# A minibinder on the surface of a Rieske protein

The starting design is an 88-residue minibinder that rests its first and third helices, along with an N-terminal loop, against the Rieske (2Fe-2S) protein of a Calditrichota bacterium.

Target sequence: MTRLYLCETADIKKKHSRVFELENGLNIVVFHTKKGFFALENRCPHAGAALNDGMIKKDVLMCIWHGWKFNLQTGACLNQPQNPVRTFPLFIENNALYIAI

Starting binder: MEDDFPIRIDLSSKDAEEVKDLLFSISDIIDEFFKTEDKDIQREKREKFLKIAEKIKKAISKSKNPEFKKRINDFIDEQLEEIEKKLQ

Predicted structure:
């Protein structure tokens, strides 16, 4: 497991998100919620829409293109269980945010 | 490594929360509509869908971002079309 530095935790305000394009070609979104930070692939499995534009209520992320809903922690799709979105572990050390890839 | 292309809602924090709550509510109504084959329940859910859709359209009218408004209106229109197909 390799930890990649992303940013300082202060760089993503509460109720905001930030997109990162990794060297391996992955496009990820990190959401800063009341419960902490969550990293997901920034691509809705339904039609490929960017998830950084989605809406979050409690633990649920909704893609506003077709209304598919995903569990923010697990990536499980509530509408189509066979179509989860990929999630990534995050680590915080000394106010720096790292992603495990 | 920054996102340069987020959709902008262009609403106050209070108005954005209202739109979010309404979008989750209408999504729940749509889910309930398609989980049943009972025509009376389906018609009830369609009526609720229409009422919430009007609230959403009113709430987003304050936004000056035409792309945001179009996306939400397209979502509502597409879902209504599917609801009407199921009921015919």
């Amino acid at each position: 497991m390799t930890r990649l530095y992303l940013c300082e935790t202060a760089d993503i305000k509460k109720k905001h998100s930030r997109v990162f394009e990794l060297e391996n070609g992955l496009n990820i979104v990190v959401f800063h919620t009341k419960k902490g930070f969550f990293a997901l692939e920034n691509r809705c499995p339904h039609a490929g829409a960017a998830l950084n534009d989605g809406m979050i209520k409690k633990d649920v992320l909704m893609c506003i293109w077709h209304g598919w809903k995903f569990n923010l922690q697990t990536g499980a799709c509530l509408n189509q269980p066979q179509n989860p979105v990929r999630t990534f572990p995050l680590f915080i050390e000394n106010n720096a945010l790292y992603i495990a890839i | 490594m920054e996102d340069d292309f987020p959709i902008r809602i262009d609403l106050s924090s209070k108005d954005a929360e209202e739109v979010k709550d309404l979008l989750f509510s209408i999504s729940d109504i749509i889910d309930e509509f398609f989980k049943t084959e009972d025509k009376d329940i389906q018609r009830e859910k369609r009526e609720k869908f229409l009422k919430i859709a009007e609230k959403i359209k009113k709430a987003i009218s304050k936004s000056k971002n035409p792309e945001f408004k179009k996306r939400i209106n397209d979502f509502i229109d597409e879902q209504l079309e599917e609801i009407e197909k199921k009921l015919q």

Helix 1 lies across target Met55, Ile56, Val60 and Met62, with salt bridges to target Lys57 and Lys69. Helix 3 covers the target loop from Ile64 to Gly67 and reaches target Asp53, which the binder's loop also touches.

All structures here are modelled, so every effect on binding is a prediction, not a measurement. Each candidate makes its swaps in the running best, initially the starting design. Residues belong to the binder unless marked as the target's.

## The two contacting helices

Q: Ser27 in helix 1 hydrogen-bonds to target Lys69. What does p.Ser27Val do?

A: Predicted affinity falls, and the swap is dropped. No reliable pose emerges, so the lost hydroxyl is only a possible cause.

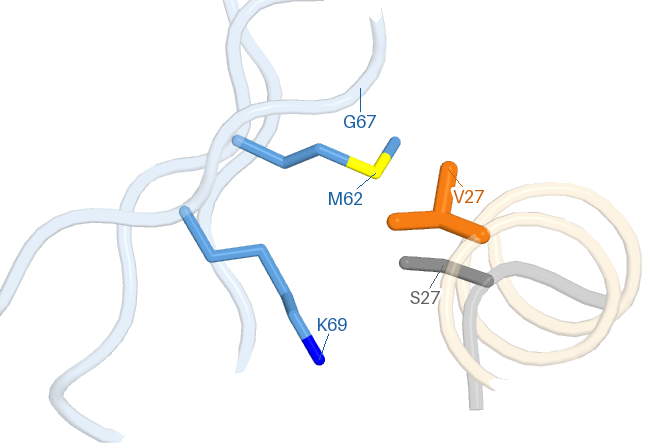
p.Ser27Val beside target Met62, Gly67 and Lys69, with the old side chain gray, the new one orange and target residues blue. Only one of the repeated predictions is pictured each time, with dashes for its possible hydrogen bonds; only those that persist from model to model count as bonds in the text.

Q: In helix 1, Phe24 lies against target Met55, Ile56, Lys57, Val60 and Met62, while Asp28 pairs with target Lys69. Met1 has no stable contact. What follows from p.Met1Ala, p.Phe24Leu and p.Asp28Thr?

A: Predicted affinity is far lower, and the starting design stays. The binder cannot be placed with confidence. Reduced hydrophobic coverage and a lost charge pair could both contribute.

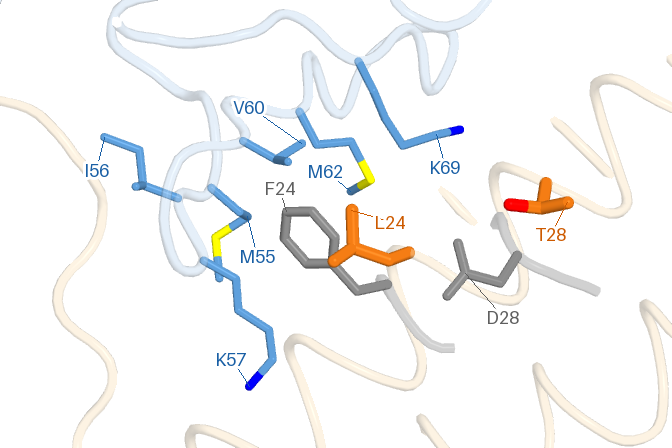
p.Phe24Leu and p.Asp28Thr near target Met55, Met62 and Lys69.

Q: In helix 3, Phe75 rests on target His66 and Gly67, and Glu78 grazes target Trp65 and His66. Loop residue Arg8 has no regular partner. How do p.Arg8Lys, p.Phe75Leu and p.Glu78Phe fare?

A: Predicted affinity rises, making this the running best. In a shifted pose, Leu75 meets target Ile64 and His66, Phe78 also lies on that histidine, and Lys8 stays free. Spreading nonpolar contact along the target loop may help, though no swap is isolated.

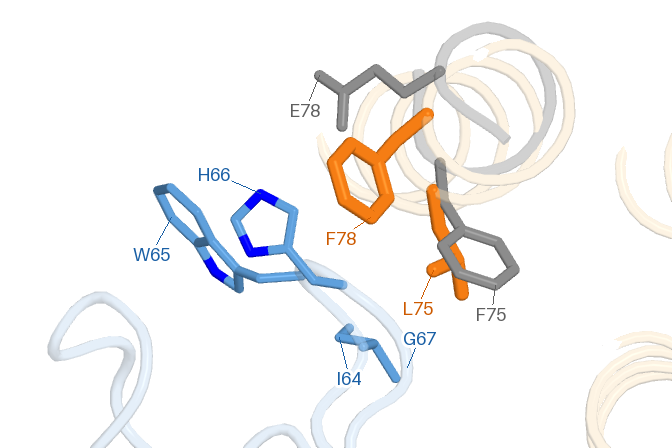
p.Phe75Leu and p.Glu78Phe along target Ile64, Trp65, His66 and Gly67.

Q: Ile7 in the loop touches target Asp53, Phe24 covers the patch around target Met55, and Arg71 in helix 3 leans on target Ile64 and Trp65. What about p.Ile7Val, p.Phe24Leu and p.Arg71Lys?

A: Predicted affinity falls sharply, and none is kept. There is no dependable pose to inspect, but the recurrence of leucine at 24 casts suspicion on losing the ring.

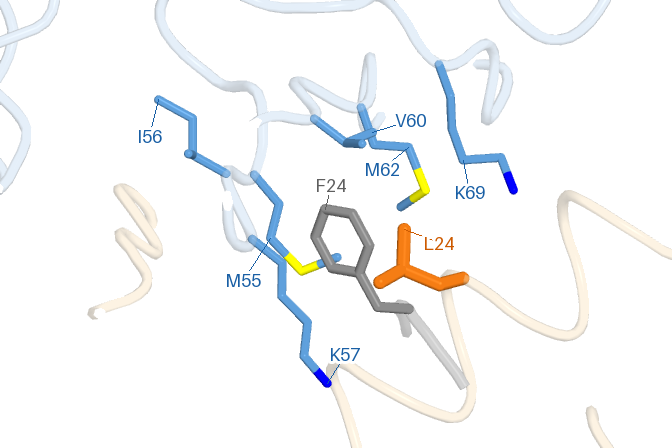
p.Phe24Leu among target Met55, Ile56, Val60 and Met62.

Q: With Phe24 on that patch, Asp28 paired with target Lys69, and Gln79 in helix 3 skimming target His66 and Gly67, what do p.Phe24Ile, p.Asp28Gln and p.Gln79Trp do?

A: The candidate is discarded with far lower predicted affinity and an uncertain pose. Isoleucine may be a poor substitute for a broad, flat ring, although the removed charge or bulky tryptophan could also matter.

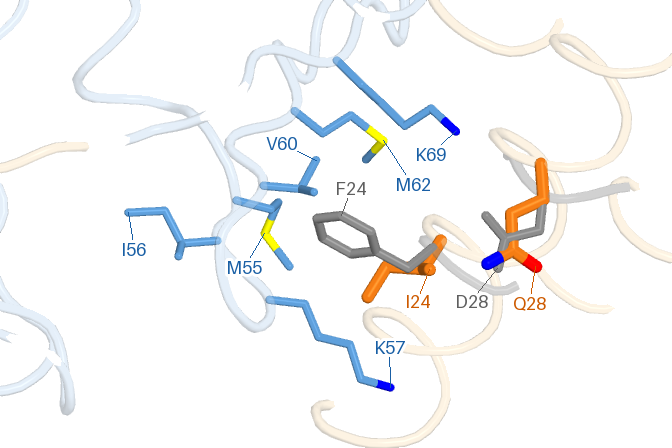
p.Phe24Ile and p.Asp28Gln near target Met55, Val60 and Lys69.

Q: Met1 now brushes target Arg18, Arg71 rests on target Ile64 and Trp65, and Phe78 on target His66. What comes of p.Met1Glu, p.Arg71Lys and p.Phe78Tyr?

A: Predicted affinity is about the same, so the running best stands. Glu1 is free, and Lys71 touches target Ile64 while Leu75 leaves it. Tyr78 still meets target His66, suggesting that either ring serves there.

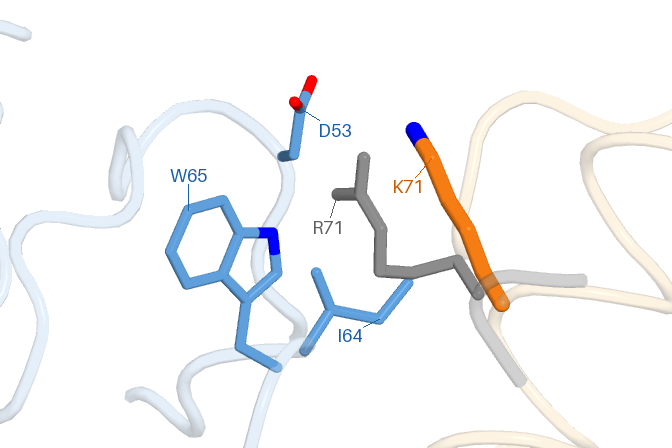
p.Arg71Lys beside target Asp53, Ile64 and Trp65.

## Helix 1 and the N-terminal loop

Q: Loop residue Pro6 grazes target Asn52 and Asp53. In helix 1, Lys20 touches target Met55 and hydrogen-bonds to the target Ile56 backbone, and Ser27 bonds to target Lys69. What happens with p.Pro6Ala, p.Lys20Val and p.Ser27Val?

A: Predicted affinity holds level, and the swaps are not kept. Ala6 and Val20 make only glancing contacts, but Val27 nestles against target Met62, Gly67 and Lys69, while Ile9 and Phe68 gain target Met55. Nonpolar packing may offset the lost hydrogen bonds, so valine's cost at 27 seems to depend on context.

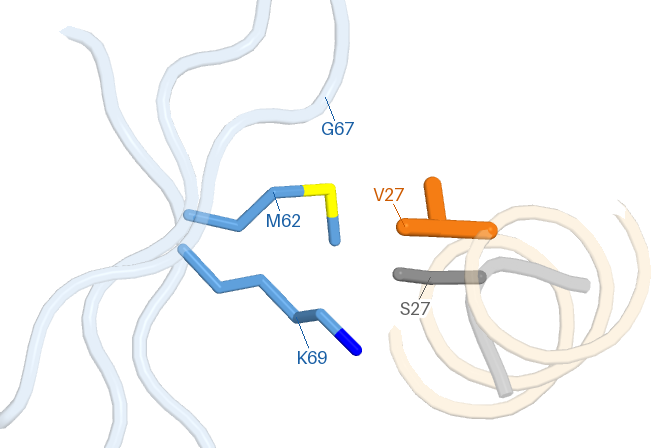
p.Ser27Val with target Met62, Gly67 and Lys69.

Q: Leu23 in helix 1 sits against target Met55. What is the effect of p.Leu23Ala alone?

A: A steep fall in predicted affinity leaves Leu23 in place. The model finds no convincing pose. In this design, a methyl group probably covers too little of the methionine.

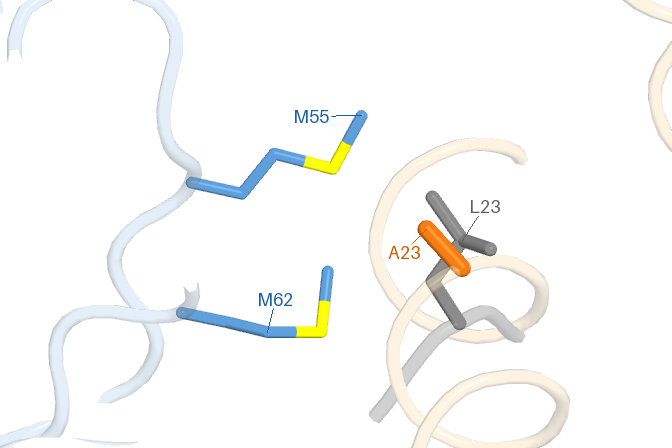
p.Leu23Ala next to target Met55 and Met62.

Q: Phe5 in the loop contacts target His16, Phe24 occupies its hydrophobic patch, and Asp31 in helix 1 pairs with target Lys69. How do p.Phe5Tyr, p.Phe24Val and p.Asp31Glu compare with the running best?

A: Predicted affinity is much lower, with no trustworthy pose, and nothing carries forward. Every aliphatic replacement of Phe24 has accompanied a large loss, which implicates the ring without isolating it.

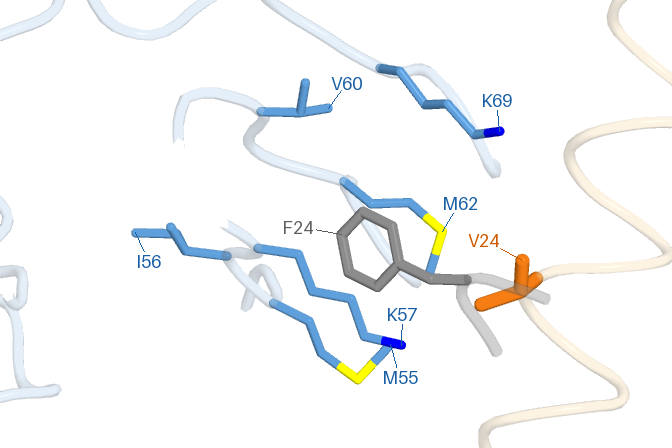
p.Phe24Val facing target Met55, Lys57, Val60 and Met62.

Q: Phe5 lies on target His16, Pro6 skims target Asn52 and Asp53, and Arg71 meets target Ile64 and Trp65. What do p.Phe5Tyr, p.Pro6Arg and p.Arg71Glu bring?

A: Little changes in predicted affinity, and the running best remains. Tyr5 spreads over target Lys15, His16, Ser17 and Phe31, Arg6 reaches target Lys15, and Asp3 and Asp4 engage target Asn52 and His16, respectively. However, Glu71 hardly reaches target Ileu64 and Leu75 loses it, so losses along helix 3 may cancel the loop's gains.

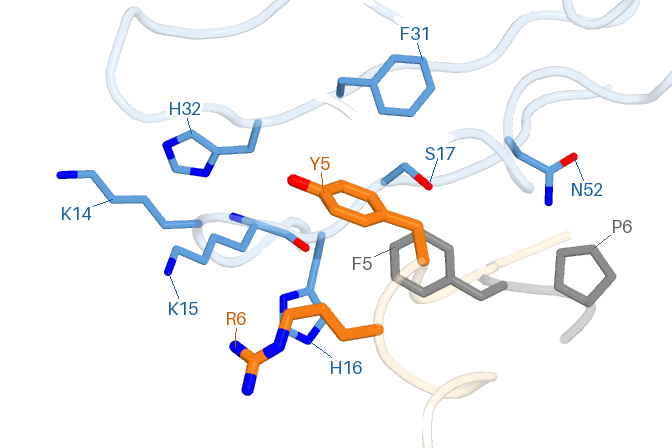
p.Phe5Tyr and p.Pro6Arg near target Lys15, His16 and Phe31, with the old binder overlaid on the new pose.

Q: Phe24 spans target Met55, Ile56, Lys57, Val60 and Met62. What does adding a hydroxyl through p.Phe24Tyr do?

A: Predicted affinity is lower, so phenylalanine stays. The pose shifts, and Tyr24 hydrogen-bonds to the target backbone at Met55, Lys57, Val60 and Met62, but no longer packs against target Met55 or Ile56. Those bonds may not repay the cost of burying a polar group and moving the ring.

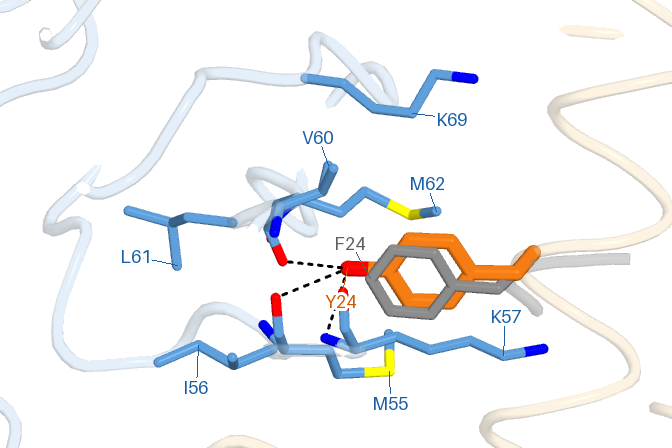
p.Phe24Tyr amid target Met55, Lys57, Val60, Met62 and Lys69.

## Around target Asp53 and Lys15

Q: Ile7 touches target Asp53, Arg71 lies along target Ile64 and Trp65, and Phe34 in helix 1 has no lasting contact. What results from p.Ile7Glu, p.Phe34Leu and p.Arg71Lys?

A: Predicted affinity is higher, and all three enter the running best. Lys71 forms a salt bridge with target Asp53 and shares target Ile64 with Ile72, while Glu7 and Leu34 lack stable partners. Lys71 appeared earlier without benefit, so removing Ile7 may be what opens the aspartate to it.

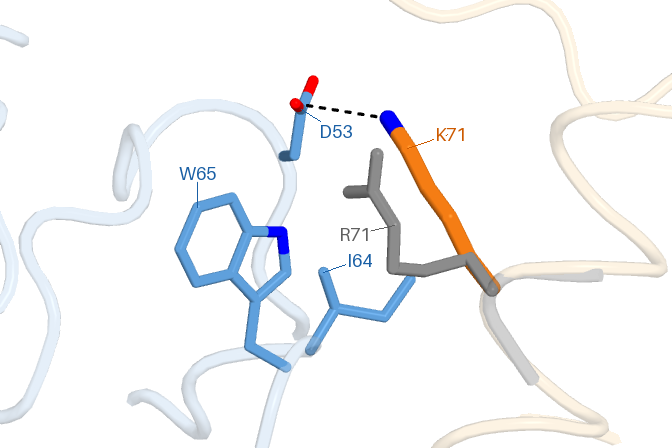
p.Arg71Lys with target Asp53, Ile64 and Trp65.

Q: Glu17 in helix 1 has no consistent target partner. Does p.Glu17Arg matter?

A: Predicted affinity hardly moves, and Glu17 is retained. Arg17 sits near the like charge of target Lys15, a repulsion that water perhaps screens.

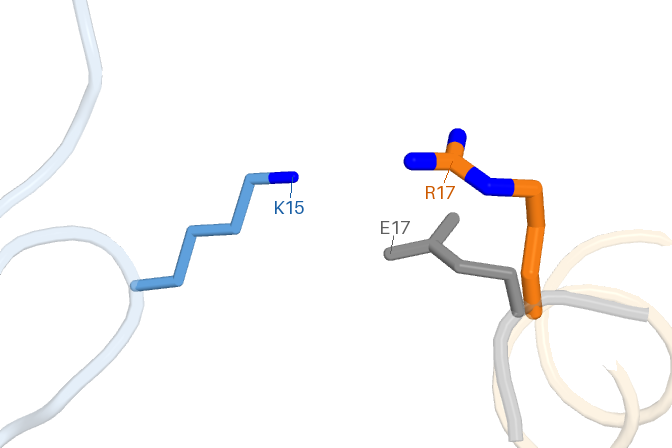
p.Glu17Arg near target Lys15.

Q: Glu2 in the loop also lacks a regular contact. What does p.Glu2Pro do?

A: Predicted affinity rises, and Pro2 joins the running best. It touches target Ile56 and makes a backbone-to-backbone hydrogen bond with target His16. Phe68 gains target Asp53 and Ile64 as Ile72 leaves the latter. Proline's rigidity may help position the terminus along the target strand.

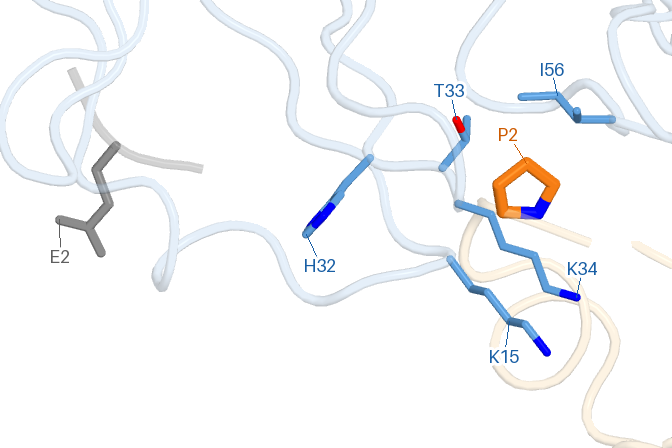
p.Glu2Pro near target Lys15, His32 and Ile56, with the old binder overlaid on the new pose.

Q: Lys20 contacts target Met55 and Ile56, bonding to the latter's backbone. Ile26 in helix 1 is unengaged, and Phe68 in helix 3 rests on target Asp53 and Ile64. How do p.Lys20Arg, p.Ile26Met and p.Phe68Tyr fare?

A: This candidate has higher predicted affinity and becomes the running best. Tyr68 keeps the ring's contacts, adds target Met55 and hydrogen-bonds to the target Asp53 backbone. Arg20 lies along target Met55 and Lys57, and Met26 stays free. Elsewhere, Asp3 bonds to the target Ser17 backbone, Lys8 meets target Asp53, and Glu17 pairs with target Lys15. A hydroxyl that finds a partner without sacrificing packing plausibly helps, but the credit cannot be separated.

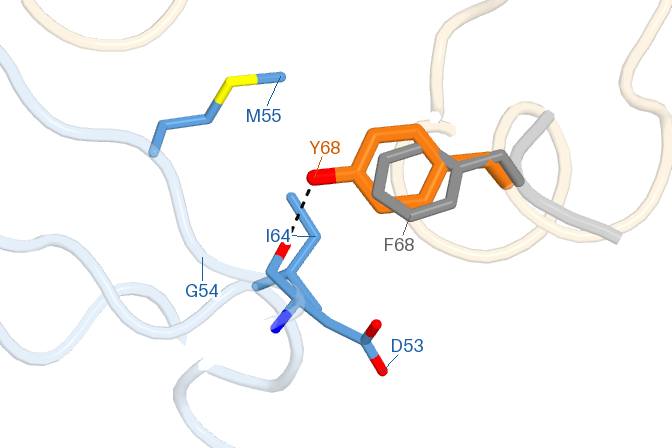
p.Phe68Tyr beside target Asp53, Gly54, Met55 and Ile64.

## From target His16 to target His66

Q: Loop residue Asp4 touches and hydrogen-bonds to target His16, Leu23 rests on target Met55, and Ile30 in helix 1 has no stable contact. What follows from p.Asp4Glu, p.Leu23Ala and p.Ile30Ala?

A: Predicted affinity is essentially unchanged, and none is adopted. Glu4 and Ala23 keep the same partners, and Ala30 has none. Ser27 and Asp31 gain hydrogen bonds to target Gly67 and Asn79, respectively, while Lys8 loses target Asp53 and Ser27 stops packing against target Lys69. Alanine at 23 was costly earlier; the interface added since, or the accompanying swaps, may cushion it.

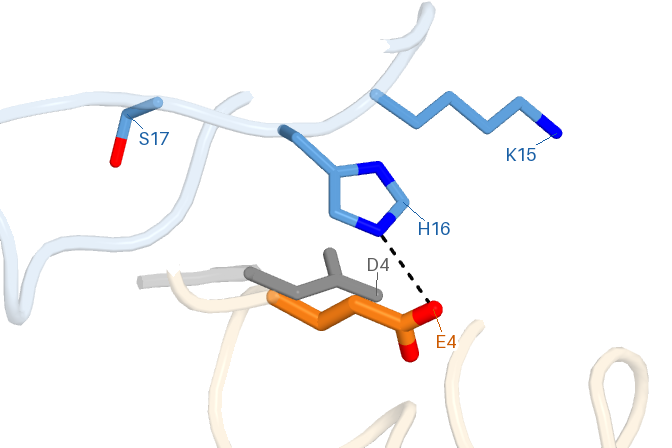
p.Asp4Glu alongside target Lys15, His16 and Ser17.

Q: Asp4 bonds to target His16, Glu17 pairs with target Lys15, and Glu81 in helix 3 is unengaged. What about p.Asp4Glu, p.Glu17Asp and p.Glu81Ser?

A: With predicted affinity about level, the running best stays. Glu4 only brushes target Lys15, Asp17 and Ser81 are free, and Asp3 loses its backbone bond to target Ser17. The contacts do not explain why these losses cost so little.

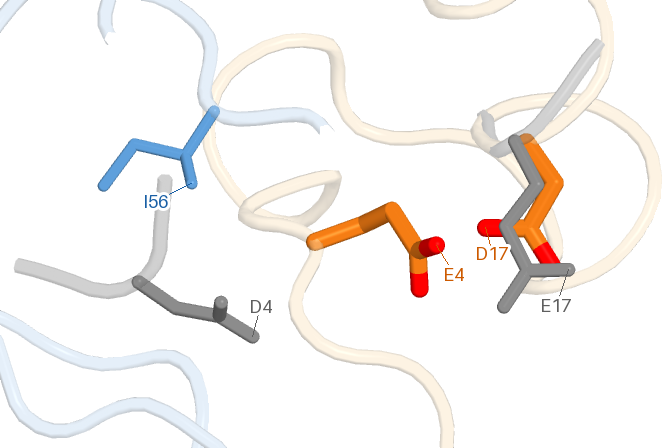
p.Asp4Glu and p.Glu17Asp with target Ile56, the old binder overlaid on the new pose.

Q: Glu7 grazes target His16, Leu75 sits on target Ile64 and His66, and Gln79 skims target His66 and Gly67. What do p.Glu7Phe, p.Leu75Tyr and p.Gln79Asn do?

A: Predicted affinity falls a long way, and the swaps are rejected. Phe7 presses on target Asp53, Met55 and Ile64, Tyr75 covers target Ile64 through Gly67, and Asn79 stays marginal. Helix 1 gains contacts too, but Lys8 loses its salt bridge and Tyr68 its hydrogen bond to target Asp53. The added bulk may displace polar contacts worth more than the new packing.

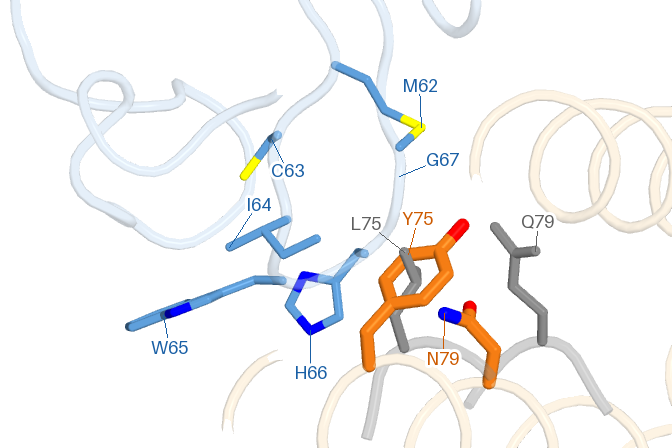
p.Leu75Tyr and p.Gln79Asn along target Ile64, Trp65, His66 and Gly67.

## The whole interface

The best design overall carries p.Glu2Pro, p.Ile7Glu, p.Arg8Lys, p.Lys20Arg, p.Ile26Met, p.Phe34Leu, p.Phe68Tyr, p.Arg71Lys, p.Phe75Leu and p.Glu78Phe. Its predicted affinity is far higher than the starting design's, and its interface is modelled with confidence.

Final binder: MPDDFPEKIDLSSKDAEEVRDLLFSMSDIIDEFLKTEDKDIQREKREKFLKIAEKIKKAISKSKNPEYKKKINDLIDFQLEEIEKKLQ

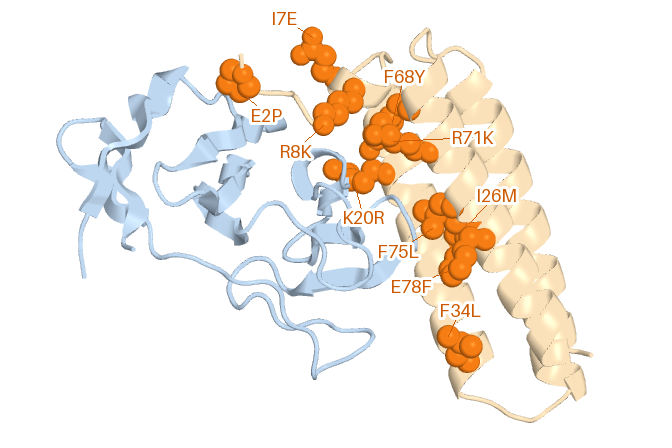
The final complex, with the target pale blue, the binder pale orange and side chains that differ from the start as orange spheres.

The predictions favor a hydrophobic center, with phenylalanine at 24 over target Met55, Val60 and Met62, supported by Leu23 and Arg20. Around it, acidic residues at 17, 21 and 31 face target Lys15, Lys57 and Lys69, though the pair at 17 appears dispensable. Target Asp53 is well served by Lys8, Lys71 and the Tyr68 hydroxyl, and the target loop around His66 by leucine at 75 with an aromatic ring at 78. Proline is favored at 2, although its own contacts do not persist in the final model.

The predictions argue against aliphatic residues or tyrosine at 24, and against adding bulky rings at 7 and 75 together. Alanine at 23 and valine at 27 are risks whose cost depends on the surrounding design. Extra contacts alone do not ensure higher predicted affinity, especially when they displace the central ring or the polar partners of target Asp53.